# Fitting a nanobody to a MerR family regulator

How does a binder cover a surface that is both oily and charged? The target, a MerR family transcriptional regulator from Pseudomonadota, presents leucines, alanines and a methionine alongside arginines and aspartates. Nonpolar groups favor burial, while charged groups need water or a polar partner, so a nanobody has to accommodate both at close quarters.

Target sequence: MRRPRSPLHVEAMLDDLWLDMDALCRAAGVDAGWVRMRTAEGLLPAPPLGARDEGRFDAALLRRVRRMALLERDFDAVPELAALVADMEAEIERLRRRLDALAGLGWDEPR

Starting nanobody: QVQLVESGGGLVQAGGSLRLSCAASGNIGSFNFMGWYRQTPGSQRELVATIVIFTDDDAGNTNYVDSVKGRFTISGDNAKNTVYLQMSSLKPEDTAVYYCNLLDFEDGTVEEYNYWGQGTQVTVSS

Predicted structure:
């Protein structure tokens, strides 16, 4: 049984959410060393100013961390490969949004 | 399948208090966000408060919109996947439909599921 995606207002809620390092690590099943090492290697985005000490992490980072951890765990991906896959998925999503925007400009503007 | 059951809304005089409750039931992961949003006619839905929920832990991170800080308190009963919004010092500006929200991050996958309650009306009279 698949739970359906509920897209309604998802973007607004994601902007409103934050995690500290402890919550991020618990939600993704990793430890702080895992996060810091991959950040230092350039595989995770650098946190905002001040985040290194007790950072405030958003839902976008949570999604990336969960995806990389799953790839490393379930597919034995080395960290660099997990990051590359995560980058490719984000780019695919970006391109799909651009295609949807272009399709909507000329085809489905009823009056 | 997750269901959200809201309660506690109603009519209250300015300066008064209300406590909203939202009980989540169904197949919920061990980690989620729950919260309260509100909306007036002609406006976009506004964040009120959020809380991080782990089923095996104590208090989680909370967040409040500035306009309710010091007056509203979000809390949770993690064992029951229930959150409460204690609203005090209510103002007519707090009049809105209040919606419970749950964002579930599915265990063992990257899937996310967003659930909304039906909304409960809060009316603050002068």
């Amino acid at each position: 049984m698949r739970r359906p995606r509920s897209p309604l207002h998802v973007e607004a809620m994601l902007d409103d959410l934050w995690l500290d390092m402890d919550a991020l690590c618990r939600a993704a099943g990793v430890d702080a060393g895992w996060v810091r090492m991959r950040t230092a290697e350039g595989l995770l985005p650098a946190p905002p100013l001040g985040a290194r000490d007790e950072g405030r992490f958003d839902a976008a980072l949570l999604r990336r961390v969960r995806r990389m951890a799953l790839l490393e765990r379930d597919f034995d991906a080395v960290p660099e490969l997990a990051a590359l896959v995560a980058d490719m998925e984000a780019e695919i999503e970006r391109l799909r949004r651009r295609l949807d925007a272009l399709a909507g400009l000329g085809w489905d503007e009823p009056r | 399948q997750v269901q959200l059951v809201e309660s506690g809304g109603g009519l209250v005089q300015a300066g008064g208090s209300l406590r909203l409750s939202c009980a989540a039931s169904g197949n919920i992961g061990s980690f989620n966000f729950m919260g309260w949003y509100r909306q007036t006619p002609g406006s976009q839905r506004e964040l009120v408060a959020t809380i991080v929920i782990f089923t095996d832990d104590d208090a989680g991170n909370t967040n409040y919109v500035d306009s309710v800080k010091g007056r509203f308190t979000i809390s949770g009963d993690n064992a029951k996947n229930t959150v409460y919004l204690q609203m005090s010092s209510l103002k007519p500006e707090d009049t809105a439909v209040y919606y419970c929200n749950l964002l579930d991050f599915e265990d063992g996958t990257v899937e996310e599921y967003n659930y909304w309650g039906q909304g409960t009306q809060v009316t603050v009279s002068s």

All structures and outcomes here come from a structural model and are plausible predictions, unverified by measurement. Each design is compared with the baseline, the best design up to that point. Numbering runs sequentially along each chain and follows no antibody scheme.

## CDR3 and CDR1 across the leucines and arginines

What happens when CDR3 takes F105S and E112R? The binder's Phe105 rests on target Leu62 and Arg66, and its Glu112 forms a salt bridge with target Arg63. The pair is predicted to be strongly deleterious, leaving no reliable binding pose. Serine gives up the ring's nonpolar surface and arginine would face a like charge, so either edit could be responsible.

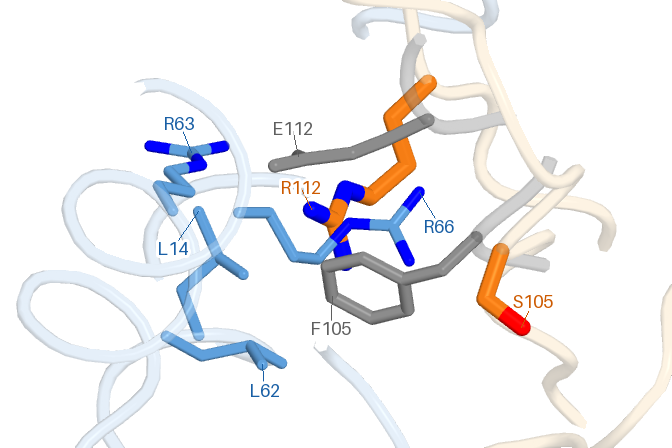
E112R and F105S, laid onto the earlier pose near target Leu62, Arg63 and Arg66, with old side chains gray, new ones orange and target residues blue. Dashes in these pictures mark polar contacts in a single prediction; the discussion ignores those that don't recur across predictions.

How do L103T and Y115P fare? In the binder's CDR3, Leu103 grazes target Leu14 and Leu17, while Tyr115 has no lasting contact. The result is a large predicted loss, and the model cannot place the binder with confidence. Proline may distort the base of the loop, although threonine's share is not separated out.

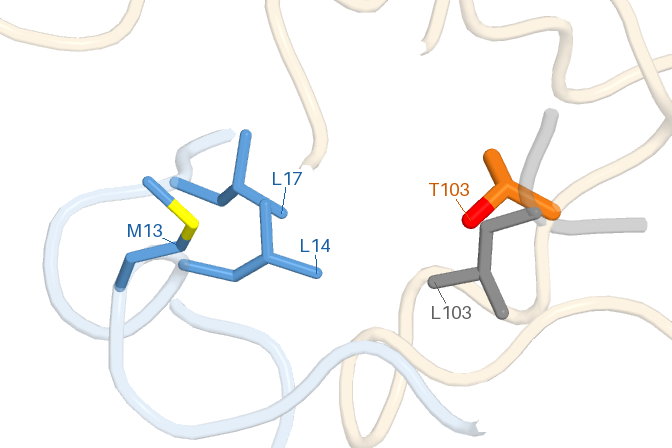
L103T beside target Met13, Leu14 and Leu17.

What does one added hydroxyl do in F105Y? The binder's Phe105 lies against target Leu62 and Arg66. This edit is predicted to destabilize the complex. Tyrosine keeps those contacts, but binder Glu112 stops packing against target Arg63. The hydroxyl may fit poorly here and nudge the loop.

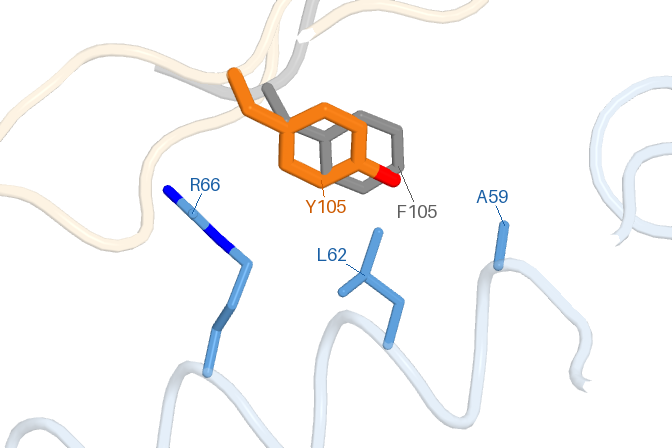
F105Y among target Ala59, Leu62 and Arg66.

What comes of adding charges with N32R and N114D? The binder's Asn32 in CDR1 has no regular partner, and Asn114 in CDR3 only brushes target Val10. The pair is predicted to be neutral, so the baseline stays. Arg32 finds no partner either. Asp114 packs on target Val10 and Met13 while binder Phe31 leaves target Leu19, changes that may offset each other.

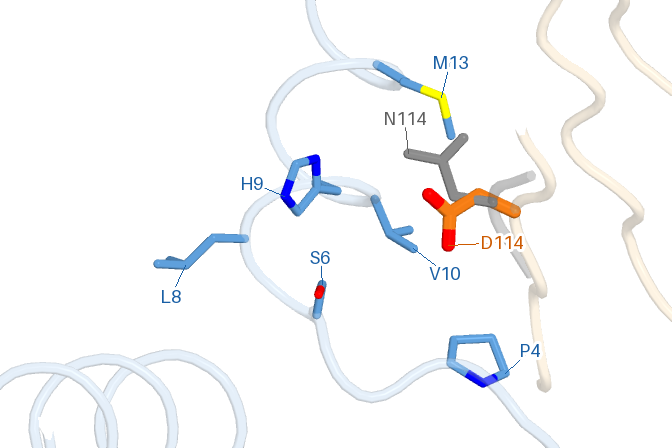
N114D near target His9, Val10 and Met13.

What if F33V and F105Q replace two rings at once? The binder's Phe33 in CDR1 covers target Leu17 and Leu19, and Phe105 covers target Leu62 and Arg66. The design is far inferior by the score and has no dependable pose. Short valine and polar glutamine probably leave nonpolar surface uncovered, though their effects cannot be told apart.

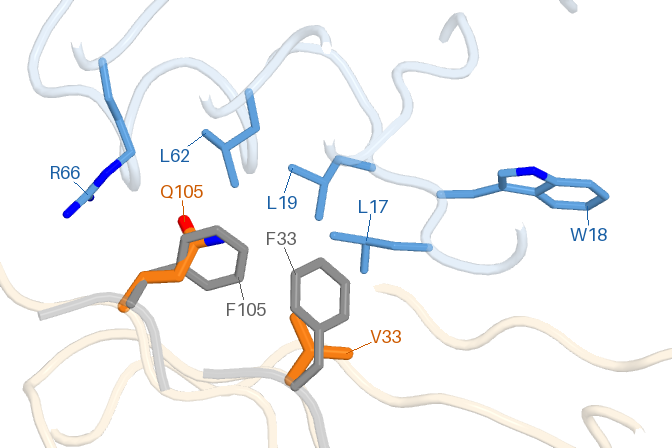
F33V and F105Q with target Leu17, Leu19, Leu62 and Arg66.

How does CDR3 respond to L103S and D104S? The binder's Leu103 lightly touches target Leu14 and Leu17, and Asp104 makes no consistent contact. The prediction is essentially unchanged, and neither edit is kept. Ser103 skims target Met13 and Leu14, while Ser104 stays unengaged. Binder Phe33 trades target Leu19 for Asp16, and binder Thr50 and Asn61 lose some packing. Leu103 apparently contributes little in this pose.

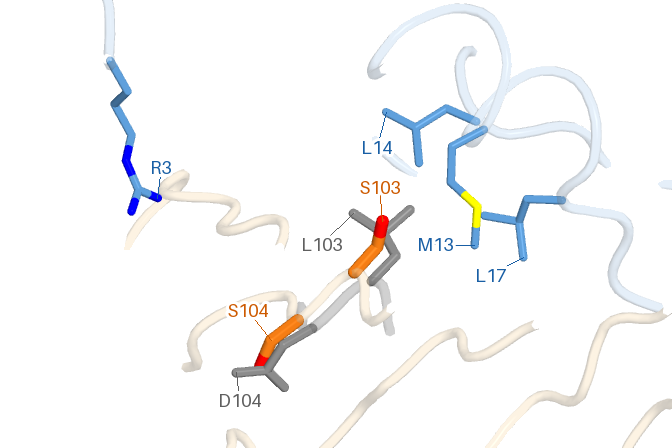
L103S and D104S near target Met13, Leu14 and Leu17.

What follows from F33P with E106L? The binder's Phe33 sits on target Leu17 and Leu19, and the backbone of its Glu106 hydrogen bonds to target Arg66. Together the edits are predicted to be deleterious. The pose shifts, Pro33 retains only Leu17, and Leu106 has no stable contact. Binder Phe31, Thr50 and Asp57 also lose packing. Since leucine has the same backbone atoms as glutamate, the lost bond probably reflects loop movement, which either edit could cause.

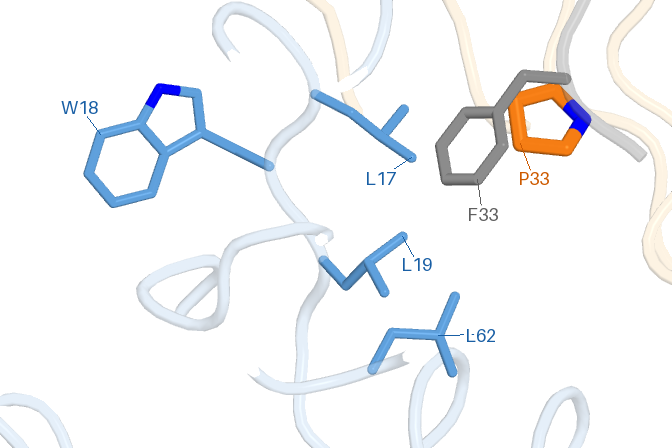
F33P beside target Leu17, Trp18, Leu19 and Leu62.

## CDR2 and CDR1 around target Arg26 and Ala27

What is the effect of F54N and Y113W? The binder's Phe54 in CDR2 spans target Ala23, Arg26 and Ala27, whereas Tyr113 in CDR3 has no steady partner. The outcome is a predicted loss. Asn54 merely brushes Arg26, and Trp113 remains unengaged. Binder Phe31 loses target Leu62, and binder Asn61 loses its bond to the backbone of target Asp20. Uncovering the alanines is the likelier cause, as their small side chains leave a flat surface suited to a ring.

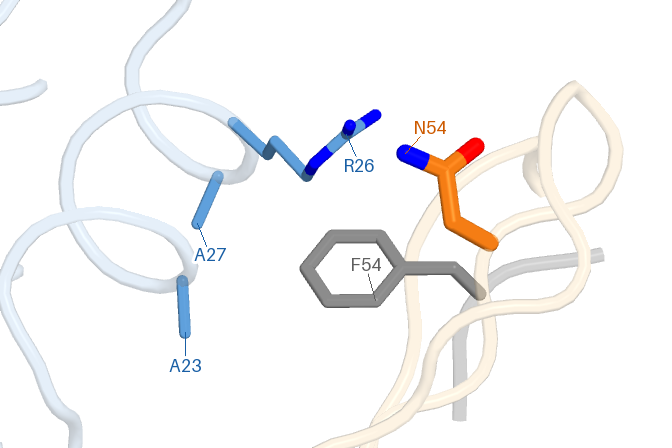
F54N against target Ala23, Arg26 and Ala27.

How does the complex respond to F54R and F105I? These binder phenylalanines lie on separate target patches, Phe54 on Ala23, Arg26 and Ala27, and Phe105 on Leu62 and Arg66. The edits are predicted to destabilize the complex severely, and no trustworthy pose emerges. Arg54 could repel target Arg26, and branched isoleucine may be a poor substitute for a flat ring.

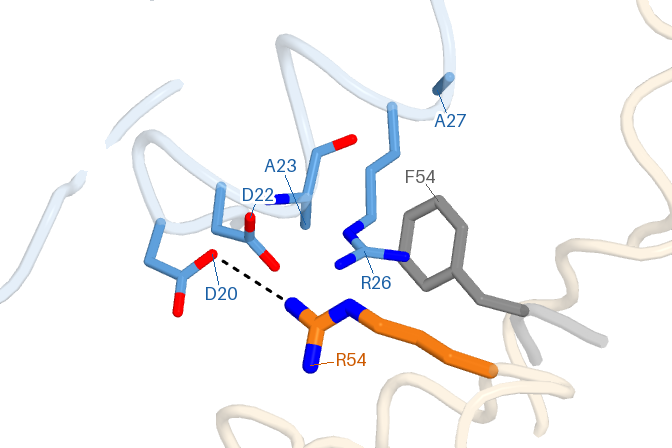
F54R near target Asp20, Ala23, Arg26 and Ala27.

What does F31Y do in CDR1? The binder's Phe31 nestles among target Leu19, Ala27 and Leu62. The variant is inferior by the score. Tyr31 keeps Ala27 and both packs on and hydrogen bonds to target Arg66, but leaves the leucines. Binder Phe105 gains target Arg63, while binder Asn61 loses a hydrogen bond to target Asp20. The new bond seems not to repay the lost nonpolar burial.

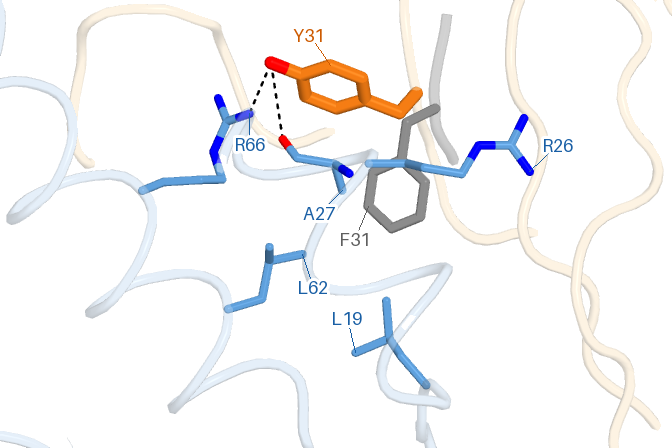
F31Y among target Leu19, Ala27, Leu62 and Arg66.

What happens when D57Y swaps a charge for a ring? The binder's Asp57 in CDR2 packs against target Arg26 and forms a salt bridge with it. The edit is predicted to be beneficial, and this design becomes the baseline. The pose shifts, and Tyr57 lies against Arg26 without the salt bridge. An exposed ion pair is often worth little in water, so a ring covering the arginine may offer more.

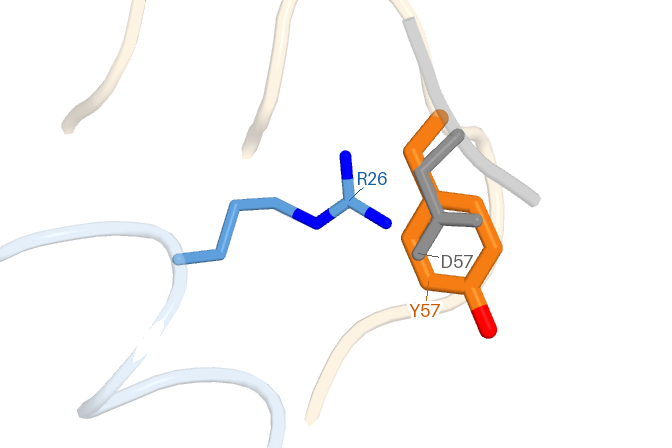
D57Y next to target Arg26.

How do F54Y and N101K play out? The binder's Phe54 covers target Ala23, Arg26 and Ala27, and Asn101 at the base of CDR3 just reaches target Met13. A large loss is predicted. In a shifted pose, Lys101 packs on Met13 and forms a salt bridge with target Glu11, but Tyr54 only grazes Arg26. Binder Phe31 and Asn61 also lose contacts. Either edit may pull CDR2 off the alanines, at a cost the salt bridge apparently cannot cover.

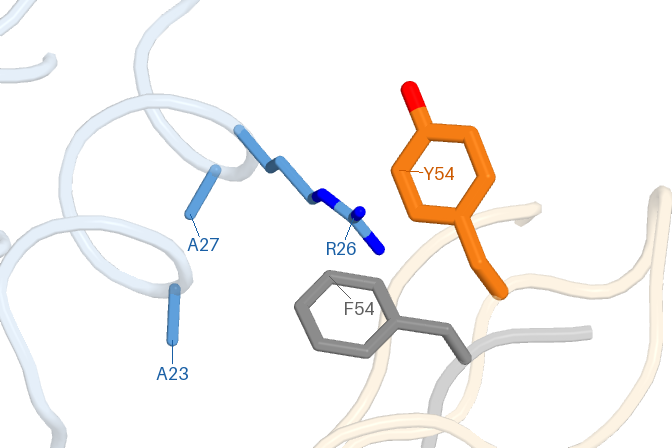
F54Y by target Ala23, Arg26 and Ala27.

## The tip of CDR3 near target Arg66

What does stiffening the loop with D107P do? The binder's Asp107 has no persistent contact with the target. The edit is predicted to be deleterious. Pro107 brushes target Arg66 as the pose moves. Binder Leu103 gains target Leu14 and the backbone of binder Gly108 bonds to target Arg73, but binder Asn61 loses target Leu19 and Asp20, and Asn114 loses target Val10. These mixed changes do not clearly explain the result.

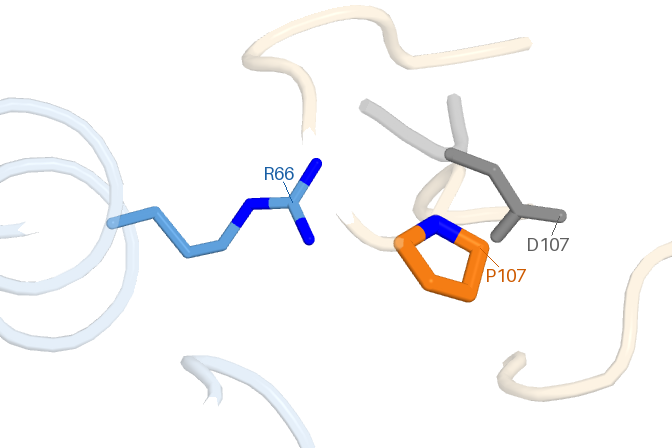
D107P beside target Arg66.

## The target helix from His9 to Leu14

What do F33M and N101V bring? In the baseline, binder Phe33 contacts target Leu17, Leu19 and Ala59, while binder Asn101 hardly reaches target Met13. The pair is predicted to stabilize the complex, and both edits carry forward. The pose shifts so that Met33, Val101 and the binder's Leu47 and Thr50 all pack on Met13. Met33 keeps target Leu17 and Leu47 gains target Ala12, though Thr50 and Asn61 give up some contacts. Enclosing the methionine is the likely benefit, with credit belonging to the pair.

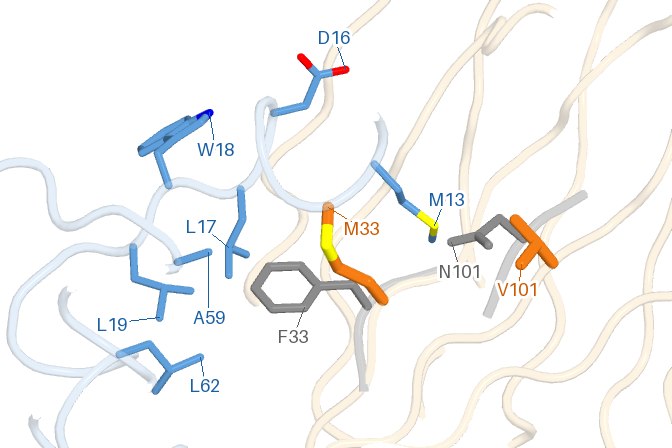
F33M and N101V around target Met13, Leu17 and Leu19.

How do the leucines of M33L and N114L compare? The binder's Met33 lies on target Met13 and Leu17, and its Asn114 on target Val10. The design is superior by the score and becomes the baseline. Leu33 holds the same partners, and Leu114 covers target His9 as well as Val10, although binder Phe31 loses target Leu19. Wider nonpolar cover of the helix may explain the gain, but neither edit is tested alone.

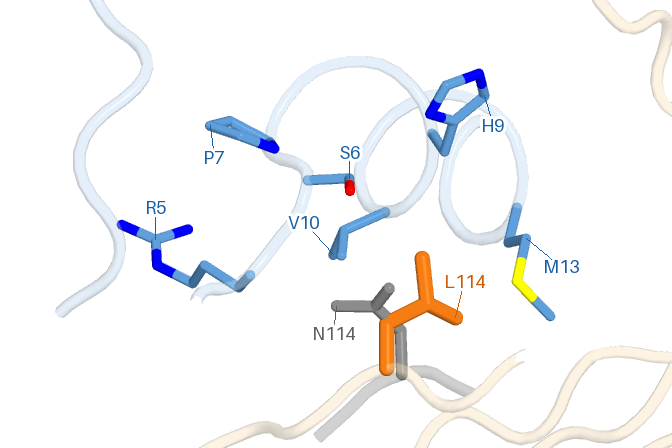
N114L near target His9, Val10 and Met13.

What about L103F with L114K? The binder's Leu103 now packs on target Val10, Met13 and Leu14, and Leu114 on target His9 and Val10. The combination is predicted to be highly deleterious, with no credible pose. Phenylalanine may crowd the helix, and lysine may bring a positive charge onto a largely nonpolar patch.

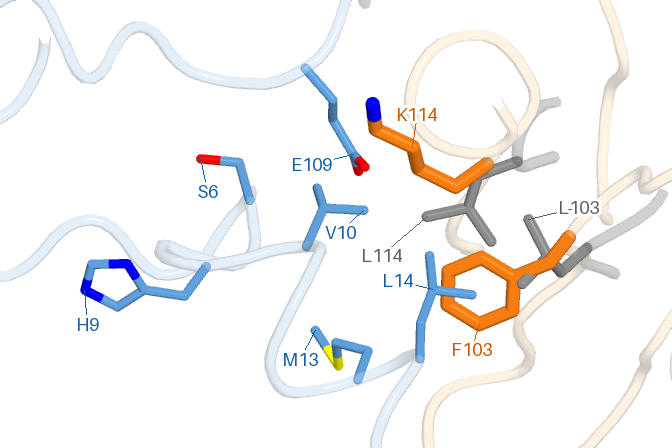
L114K and L103F along target His9, Val10, Met13 and Leu14.

Does the hydroxyl removed by Y115F matter? The binder's Tyr115 has no lasting target contact. The edit is predicted to be neutral and is not kept. Phe115 likewise finds no partner, which suggests the hydroxyl plays little part in the interface.

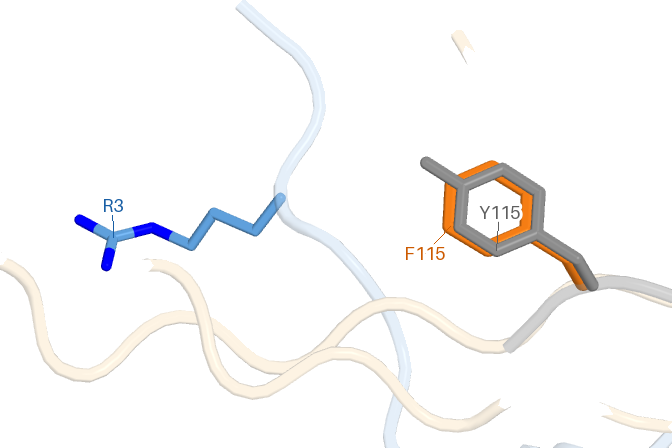
Y115F with target Arg3.

## The whole interface

The best design carries F33L, D57Y, N101V and N114L. It is far superior to the start by the score, and its interface is predicted with confidence.

Final nanobody: QVQLVESGGGLVQAGGSLRLSCAASGNIGSFNLMGWYRQTPGSQRELVATIVIFTDYDAGNTNYVDSVKGRFTISGDNAKNTVYLQMSSLKPEDTAVYYCVLLDFEDGTVEEYLYWGQGTQVTVSS

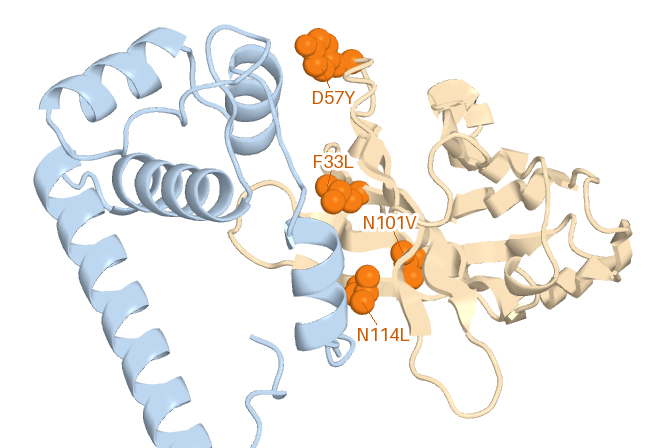
The final complex, with the target pale blue, the binder pale orange and the side chains that differ from the start as orange spheres.

What does this target want from a binder? The predictions favor aliphatic side chains around target Val10, Met13, Leu14 and Leu17, supplied by binder Leu33, Val101, Leu103 and Leu114 with help from framework Leu47. They favor phenylalanine at binder positions 31, 54 and 105, covering target Ala23, Ala27 and Leu62, and tyrosine over aspartate at binder position 57, against target Arg26.

Polar contacts complete the modelled interface. Binder Glu112 pairs with target Arg63, the CDR3 backbone bonds to target Arg66 and Arg73, and binder Tyr37, Asn61 and Asn63 bond to the target's backbone.

The predictions argue against adding a hydroxyl to binder Phe31 or Phe105 and against proline at 107. With less certainty, because those edits come in pairs, they also disfavor replacing Phe54, valine or proline at 33, proline at 115, and positive charge at 101, 112 or 114. A new hydrogen bond or salt bridge is not expected to help when it comes at the cost of nonpolar packing.